Interviewer: The target is a DUF1492 domain-containing protein: MKKAVFLHMEAILRDYPKIDEYIKNRQNSAYYSIEDDRFIASLRWQKKCVTEVLLKTDFATKRVIDALYFQRNPNLTLEGVADHLHISRTNLYYKRNHFLETLRKELGW

The starting binder is an antibody Fv: VH: QVQLQESGGGLVNLGGSMTLSCVASGFTSDDTHISWVRQTPEKTLELVAAIIEKWNAIYYPDTLKGRVTISRDNAKKTLYLQMSSLNFEDTALYYCARTPDGTDYLVYWGQGTTVTVSS VL: DIELTQSPPSLPVSLGDQVSISCRSSQSLLNGYGDTRLHWYLQKPGQSPKLVIYKVSNRASGVPDRFSGSGSGTDFTLKISRVAAEDLGLYFCSQNDGARITFGSGTKLEIK

Computed backbone of the complex, before any changes:
Amino acid sequence: MKKAVFLHMEAILRDYPKIDEYIKNRQNSAYYSIEDDRFIASLRWQKKCVTEVLLKTDFATKRVIDALYFQRNPNLTLEGVADHLHISRTNLYYKRNHFLETLRKELGW
Amino acid sequence: QVQLQESGGGLVNLGGSMTLSCVASGFTSDDTHISWVRQTPEKTLELVAAIIEKWNAIYYPDTLKGRVTISRDNAKKTLYLQMSSLNFEDTALYYCARTPDGTDYLVYWGQGTTVTVSS
Amino acid sequence: DIELTQSPPSLPVSLGDQVSISCRSSQSLLNGYGDTRLHWYLQKPGQSPKLVIYKVSNRASGVPDRFSGSGSGTDFTLKISRVAAEDLGLYFCSQNDGARITFGSGTKLEIK
Repeated sequence: MKKAVFLHMEAILRDYPKIDEYIKNRQNSAYYSIEDDRFIASLRWQKKCVTEVLLKTDFATKRVIDALYFQRNPNLTLEGVADHLHISRTNLYYKRNHFLETLRKELGW
Repeated sequence: QVQLQESGGGLVNLGGSMTLSCVASGFTSDDTHISWVRQTPEKTLELVAAIIEKWNAIYYPDTLKGRVTISRDNAKKTLYLQMSSLNFEDTALYYCARTPDGTDYLVYWGQGTTVTVSS
Repeated sequence: DIELTQSPPSLPVSLGDQVSISCRSSQSLLNGYGDTRLHWYLQKPGQSPKLVIYKVSNRASGVPDRFSGSGSGTDFTLKISRVAAEDLGLYFCSQNDGARITFGSGTKLEIK
């Protein structure tokens, strides 16, 4: 996976807990336009794809994604997250990378 | 003690709607999943809906999409299944089932609630 | 969706028989971590399904050692070495891709 694509998948995951809020904010804008329709459609697609990947992901990997992206603690290193979850750094990277690759395929990237 | 109790079944008219309830207790985690699974008169088991409560991540099989809605009331520890446009193929025994903490396979099942669709 | 094909649909037995039930999936059940999520359930008359075997070969709590599971990829088997009366009922294989669950069509284990 190219670095730019990897970083984009990570950004989508960071937005996931807030996607409904982002959609509502755009729908309530006084300057609603066709570009807002396209933006909302993109957010709905992202939400759908992340949800589909979560639904088919094992428990241990879901814990990794939650800790890294959904409940992100900026004071924890990747090593700190791995230690908190009682897994090796190598296993954490493997689970993360597998999830991101699955998400890339689900999105069609 | 882990417990699941379904209710809300009964006789419903063709094309009608219903709501089933599942009261769940004795679970410590919300990042496993709860499922509605039905058993037809031919004894076939089918997933109807699943939810991972923590992220409100909901799955419906394609054959049921648009007619089924899963929702929850956290204060009552109750999961709801709403079904509309009922047809004869929806006649079944409906189970609420849940995975244990730290797993992804169903272990806990209620006793089921029967739905019968008639004309 | 992943389809699970069970055979036979009905299995008449005498108590004490050794029996095998087959489950075939439409695609490999091996996940990206080398894990295979194929499970076996027993439903006795008037009861909800009970887990017998999880992840191909692991017996659930309280399940006697006369039950064993095996298989890989797309072909799986449940064996019962000495069928007891409490083993009679409807057996299902099941797979899960996370929360996305499918079931086999069932095998009824019954007395001849």

Where do they meet?

Designer: On a mostly helical surface. Residues are numbered sequentially along each chain, with HC and LC marking the binder's heavy and light chains; unmarked residues are the target's. HC CDR2 covers L55, K62, D66 and F70, HC CDR3 meets D58 and F59, LC CDR1 reaches Y94, K95 and H98, and LC CDR3 lies along E52, L55 and K56. Every structure here, and every gain, loss or tie, is a computational estimate rather than a measurement.

Interviewer: Does binding survive LC G32M with LC Y33E intact?

Designer: No, it is predicted to weaken. The glycine's backbone hydrogen-bonds to Y94, while the tyrosine rests against D58, K95 and H98 and hydrogen-bonds to T61. The variant has no reliable pose, but trading a ring for a negative charge near D58 is a plausible liability.

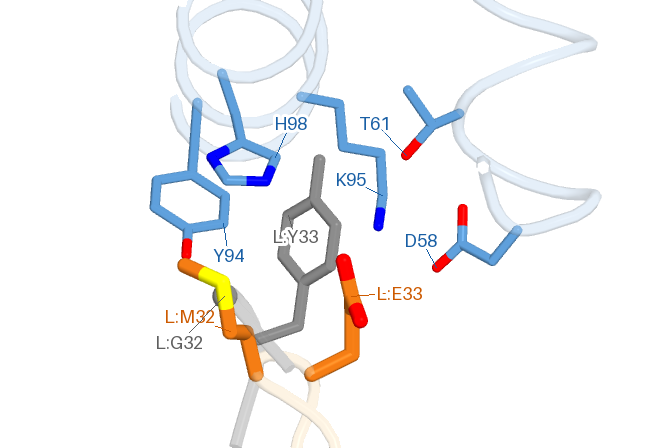
LC G32M and LC Y33E near D58, T61, Y94, K95 and H98, with old side chains gray, new ones orange and target residues blue. Each close-up shows one of several predicted models, with close polar atoms joined by dashes; the text counts only contacts that most of the models share.

Interviewer: Would you expect HC Y59R with HC G102D to loosen the hold?

Designer: No, the predicted hold is about the same. The arginine keeps the tyrosine's L55 contact and adds a salt bridge to E52, while the aspartate loses glycine's faint contact with F59. LC R37's salt bridge to D58 and LC A99's backbone bond to L55 disappear, perhaps cancelling the gain.

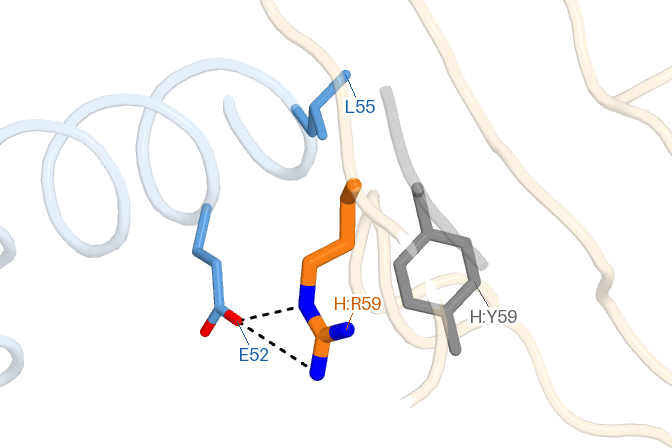
HC Y59R beside E52 and L55.

Interviewer: With HC A57D, HC D104S and LC D97Y, is binding tighter or looser?

Designer: Far looser, by prediction, with no dependable pose. HC D104 originally pairs with K62 and hydrogen-bonds to F59's backbone, and serine lacks its charge and reach. The round also puts charge beside hydrophobic L55 and bulk beside K56, so the blame cannot be divided.

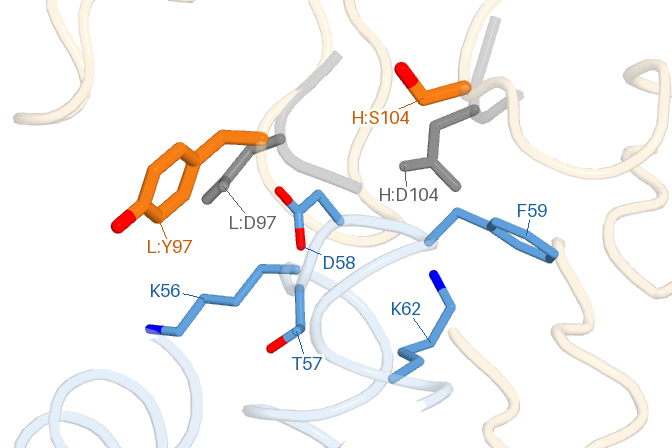
LC D97Y and HC D104S, overlaid on the earlier pose, near K56, D58, F59 and K62.

Interviewer: Suppose HC K54Y and HC Y59I are introduced. What happens?

Designer: Predicted binding weakens greatly, and the pose is uncertain. Tyrosine cannot replace lysine's salt bridge to D66, and the shorter isoleucine may not reach L55 as the ring does. Either could matter.

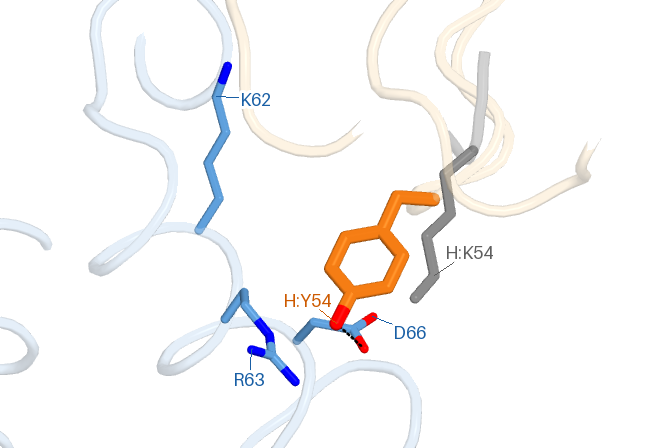
HC K54Y near K62, R63 and D66.

Interviewer: Tell me if LC A99V compromises binding.

Designer: It doesn't; it strengthens predicted binding and becomes the incumbent. Alanine contacts L55 and bonds to its backbone, whereas valine lies against E52 and K56. Its extra methyl groups may fill this space better, though neighboring contacts also rearrange.

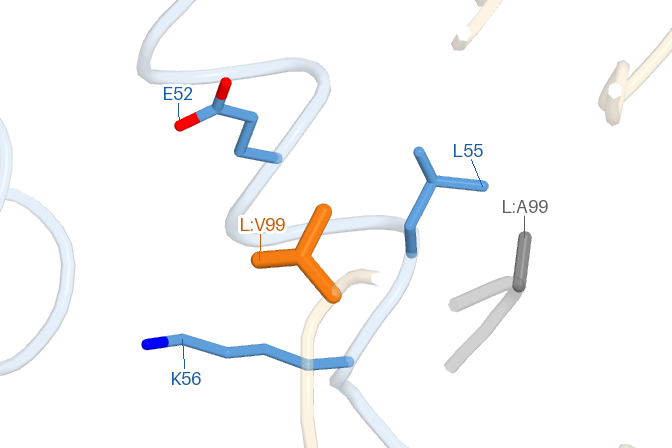
LC A99V near E52, L55 and K56, with the old binder overlaid on the new pose.

Interviewer: Is the variant with HC I52L and LC Y33F a poorer binder?

Designer: No, it is predicted to be better, and both substitutions carry forward. Isoleucine touches only L55, while leucine reaches L54, L55, F59 and K62, a largely hydrophobic patch. Phenylalanine gives up the tyrosine's hydrogen bonds and settles against Y94, K95 and H98. LC V99 also gains the backbone bond to L55. Better packing is the likely reason, from either substitution or both.

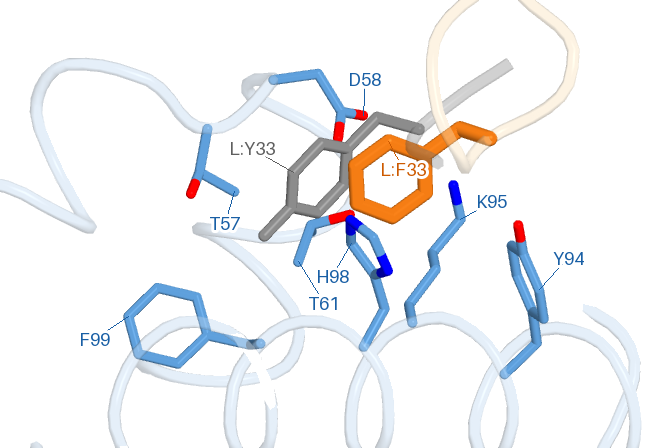
LC Y33F among T57, D58, T61, Y94, K95 and H98.

Interviewer: Does binding survive HC D31T with LC V99L?

Designer: It weakens in the model. Threonine rests on F59 but forfeits the aspartate's salt bridge to R63. Leucine still touches L55 without valine's backbone bond. The pose shifts, pulling HC L52 off L54 and K62, so leucine may be too large here.

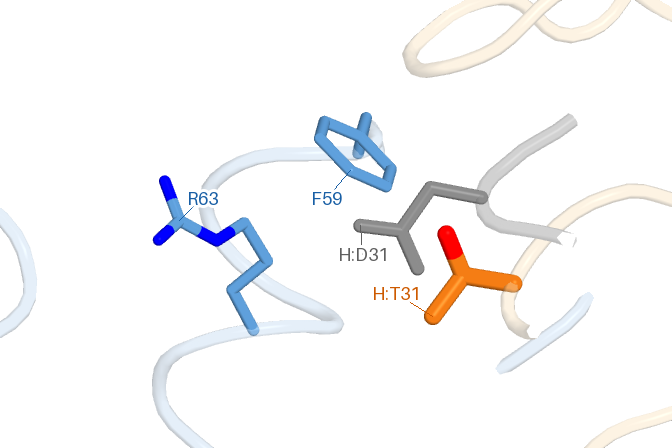
HC D31T beside F59 and R63.

Interviewer: Would you expect HC L52F with HC D104N to loosen the hold?

Designer: Yes, the predicted hold loosens sharply, leaving no trustworthy pose. Phenylalanine may crowd the patch that leucine fits, and asparagine removes the charge from a residue lying against F59. Neither is tested alone.

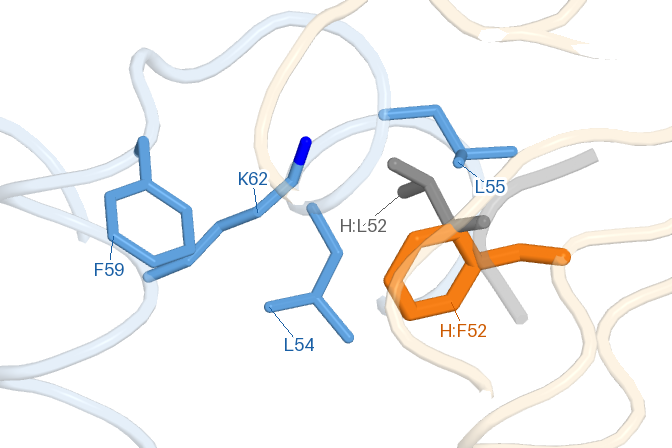
HC L52F among L54, L55, F59 and K62.

Interviewer: Do HC L52E and LC D97E bind more tightly or more loosely than the incumbent?

Designer: More loosely, the prediction says. HC E52 only grazes K62, abandoning leucine's contacts with L54, L55 and F59. LC E97 meets K56 more fully than the aspartate does. A charge in the hydrophobic patch is the likelier cost.

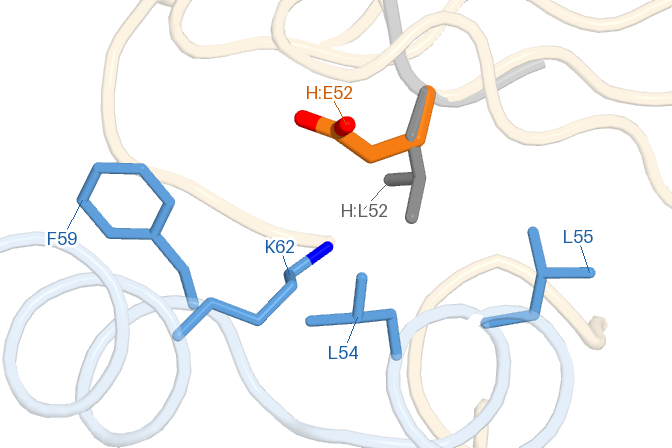
HC L52E near L54, L55, F59 and K62.

Interviewer: Suppose LC D97E comes with LC I101T instead?

Designer: Predicted binding improves, giving a new incumbent. The longer glutamate again reaches K56, whose positive charge suits it. LC position 101 has no lasting target contact either way, so contacts cannot explain any contribution from threonine. The result adds to the suspicion against HC L52E.

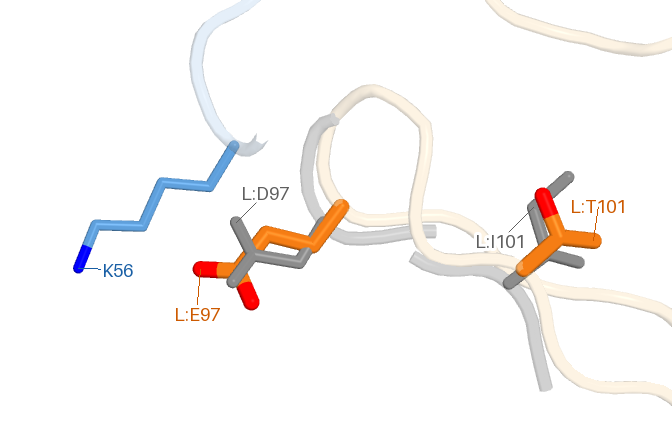
LC D97E and LC I101T, shown with K56.

Interviewer: Tell me if HC Y59S, LC F33D and LC G98S compromise binding.

Designer: Yes, severely, in the prediction. HC S59 scarcely reaches L55, and LC D33 leaves D58, Y94, K95 and H98 for A60. LC position 98 remains marginal. The pose moves and HC L52 loses L54 and L55, plausibly because two supporting rings are gone.

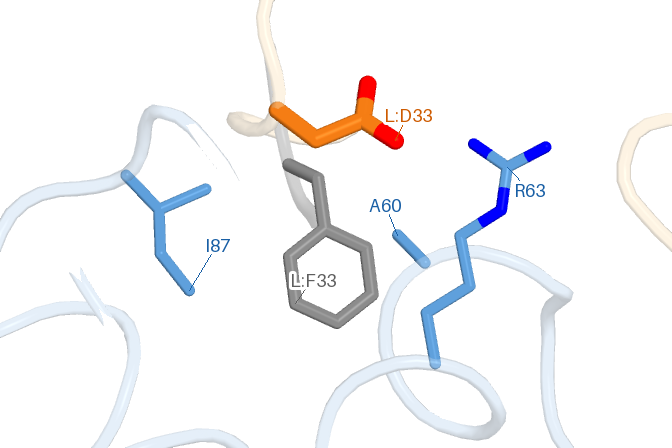
LC F33D near A60, R63 and I87, with the old binder overlaid on the new pose.

Interviewer: Is the variant with HC T32E, LC N31D and LC G32P poorer?

Designer: No, it is a better binder by prediction, and all three carry forward. Proline keeps glycine's backbone bond to Y94, adds contact with H98 and may stiffen the loop. The two acidic substitutions make no consistent target contact, so their share is unknown. The gain comes despite HC W55 losing its hydrogen bond to D66.

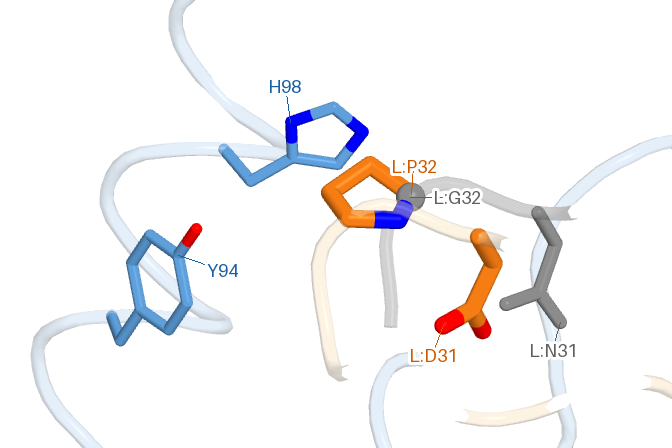
LC G32P and LC N31D near Y94 and H98.

Interviewer: Does binding survive HC W55Y intact?

Designer: Yes, it is predicted to be about level, so the incumbent stays. Tyrosine keeps tryptophan's contacts with L54, K62, D66 and F70, loses Y16 and gains a hydrogen bond to D66. Either ring seems to serve.

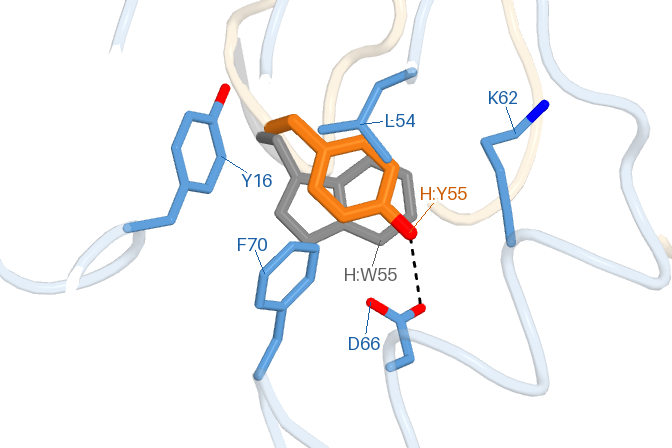
HC W55Y among Y16, L54, K62, D66 and F70.

Interviewer: Would you expect HC W55Y with HC T99A and LC R100L to loosen the hold?

Designer: No, the modelled hold barely changes. Tyrosine again bonds to D66, and HC position 99 stays without regular target contact. Leucine exchanges arginine's E52 salt bridge and K56 contact for packing against L55, which suggests that bridge is replaceable.

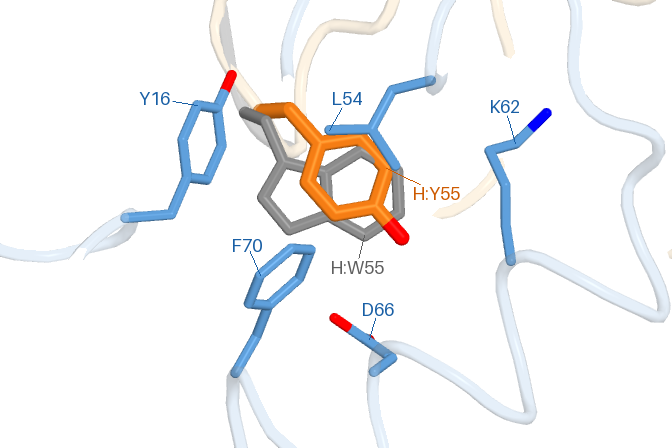
HC W55Y shown with Y16, L54, K62, D66 and F70.

Interviewer: And HC G102D, LC G98D and LC V99A: tighter or looser?

Designer: Much looser, by prediction. HC D102 now presses on F59, while HC D104 loses its bond to that residue's backbone. LC D98 only brushes K56, and alanine trades valine's L55 contacts for E52. Undoing the helpful valine probably contributes, but the aspartates may too.

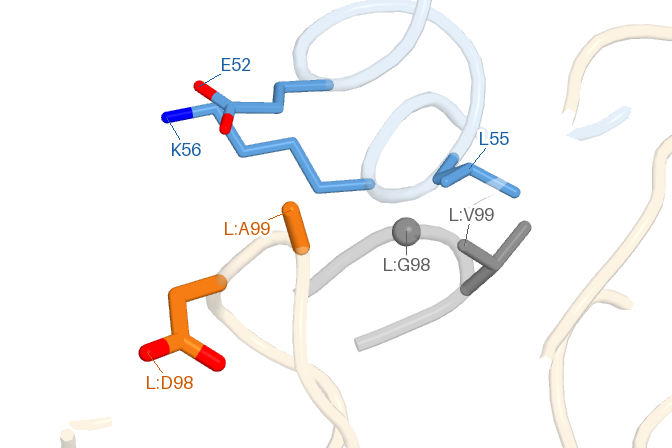
LC V99A and LC G98D near E52, L55 and K56, with the old binder overlaid on the new pose.

Interviewer: Which design comes out best?

Designer: The round twelve incumbent, with HC T32E and I52L, and LC N31D, G32P, Y33F, D97E, A99V and I101T. It is predicted to bind far better than the start, with a confidently modelled interface.

Its sequence is: VH: QVQLQESGGGLVNLGGSMTLSCVASGFTSDDEHISWVRQTPEKTLELVAAILEKWNAIYYPDTLKGRVTISRDNAKKTLYLQMSSLNFEDTALYYCARTPDGTDYLVYWGQGTTVTVSS VL: DIELTQSPPSLPVSLGDQVSISCRSSQSLLDPFGDTRLHWYLQKPGQSPKLVIYKVSNRASGVPDRFSGSGSGTDFTLKISRVAAEDLGLYFCSQNEGVRTTFGSGTKLEIK

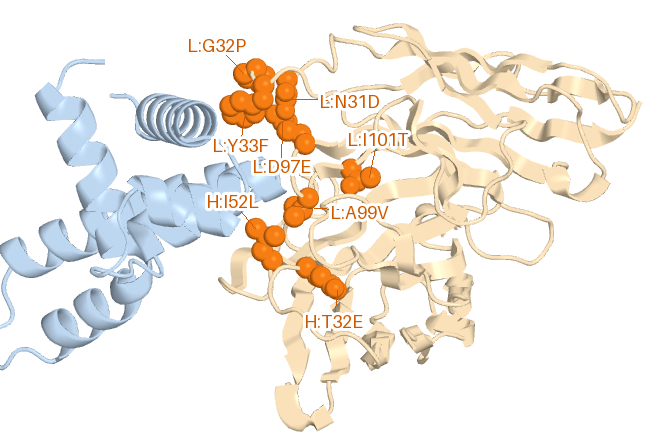
The final complex, with the target pale blue, the binder pale orange and side chains that differ from the start as orange spheres.

Interviewer: What does this target want from a binder?

Designer: The predictions favor well-fitted hydrophobic contact around L54 and L55: leucine at HC 52, valine at LC 99, tryptophan or tyrosine at HC 55, and a long side chain, tyrosine or arginine, at HC 59. Around Y94 and H98, they favor LC P32 and F33. The best design also keeps HC K54 paired with D66, HC D31 and D104 against F59, and LC E97 against K56.

They disfavor variants with acid at HC 52 or LC 33, more bulk at HC 52 or LC 99, or the loss of HC K54 or D104. Those warnings all come from combined substitutions, so each is an inference.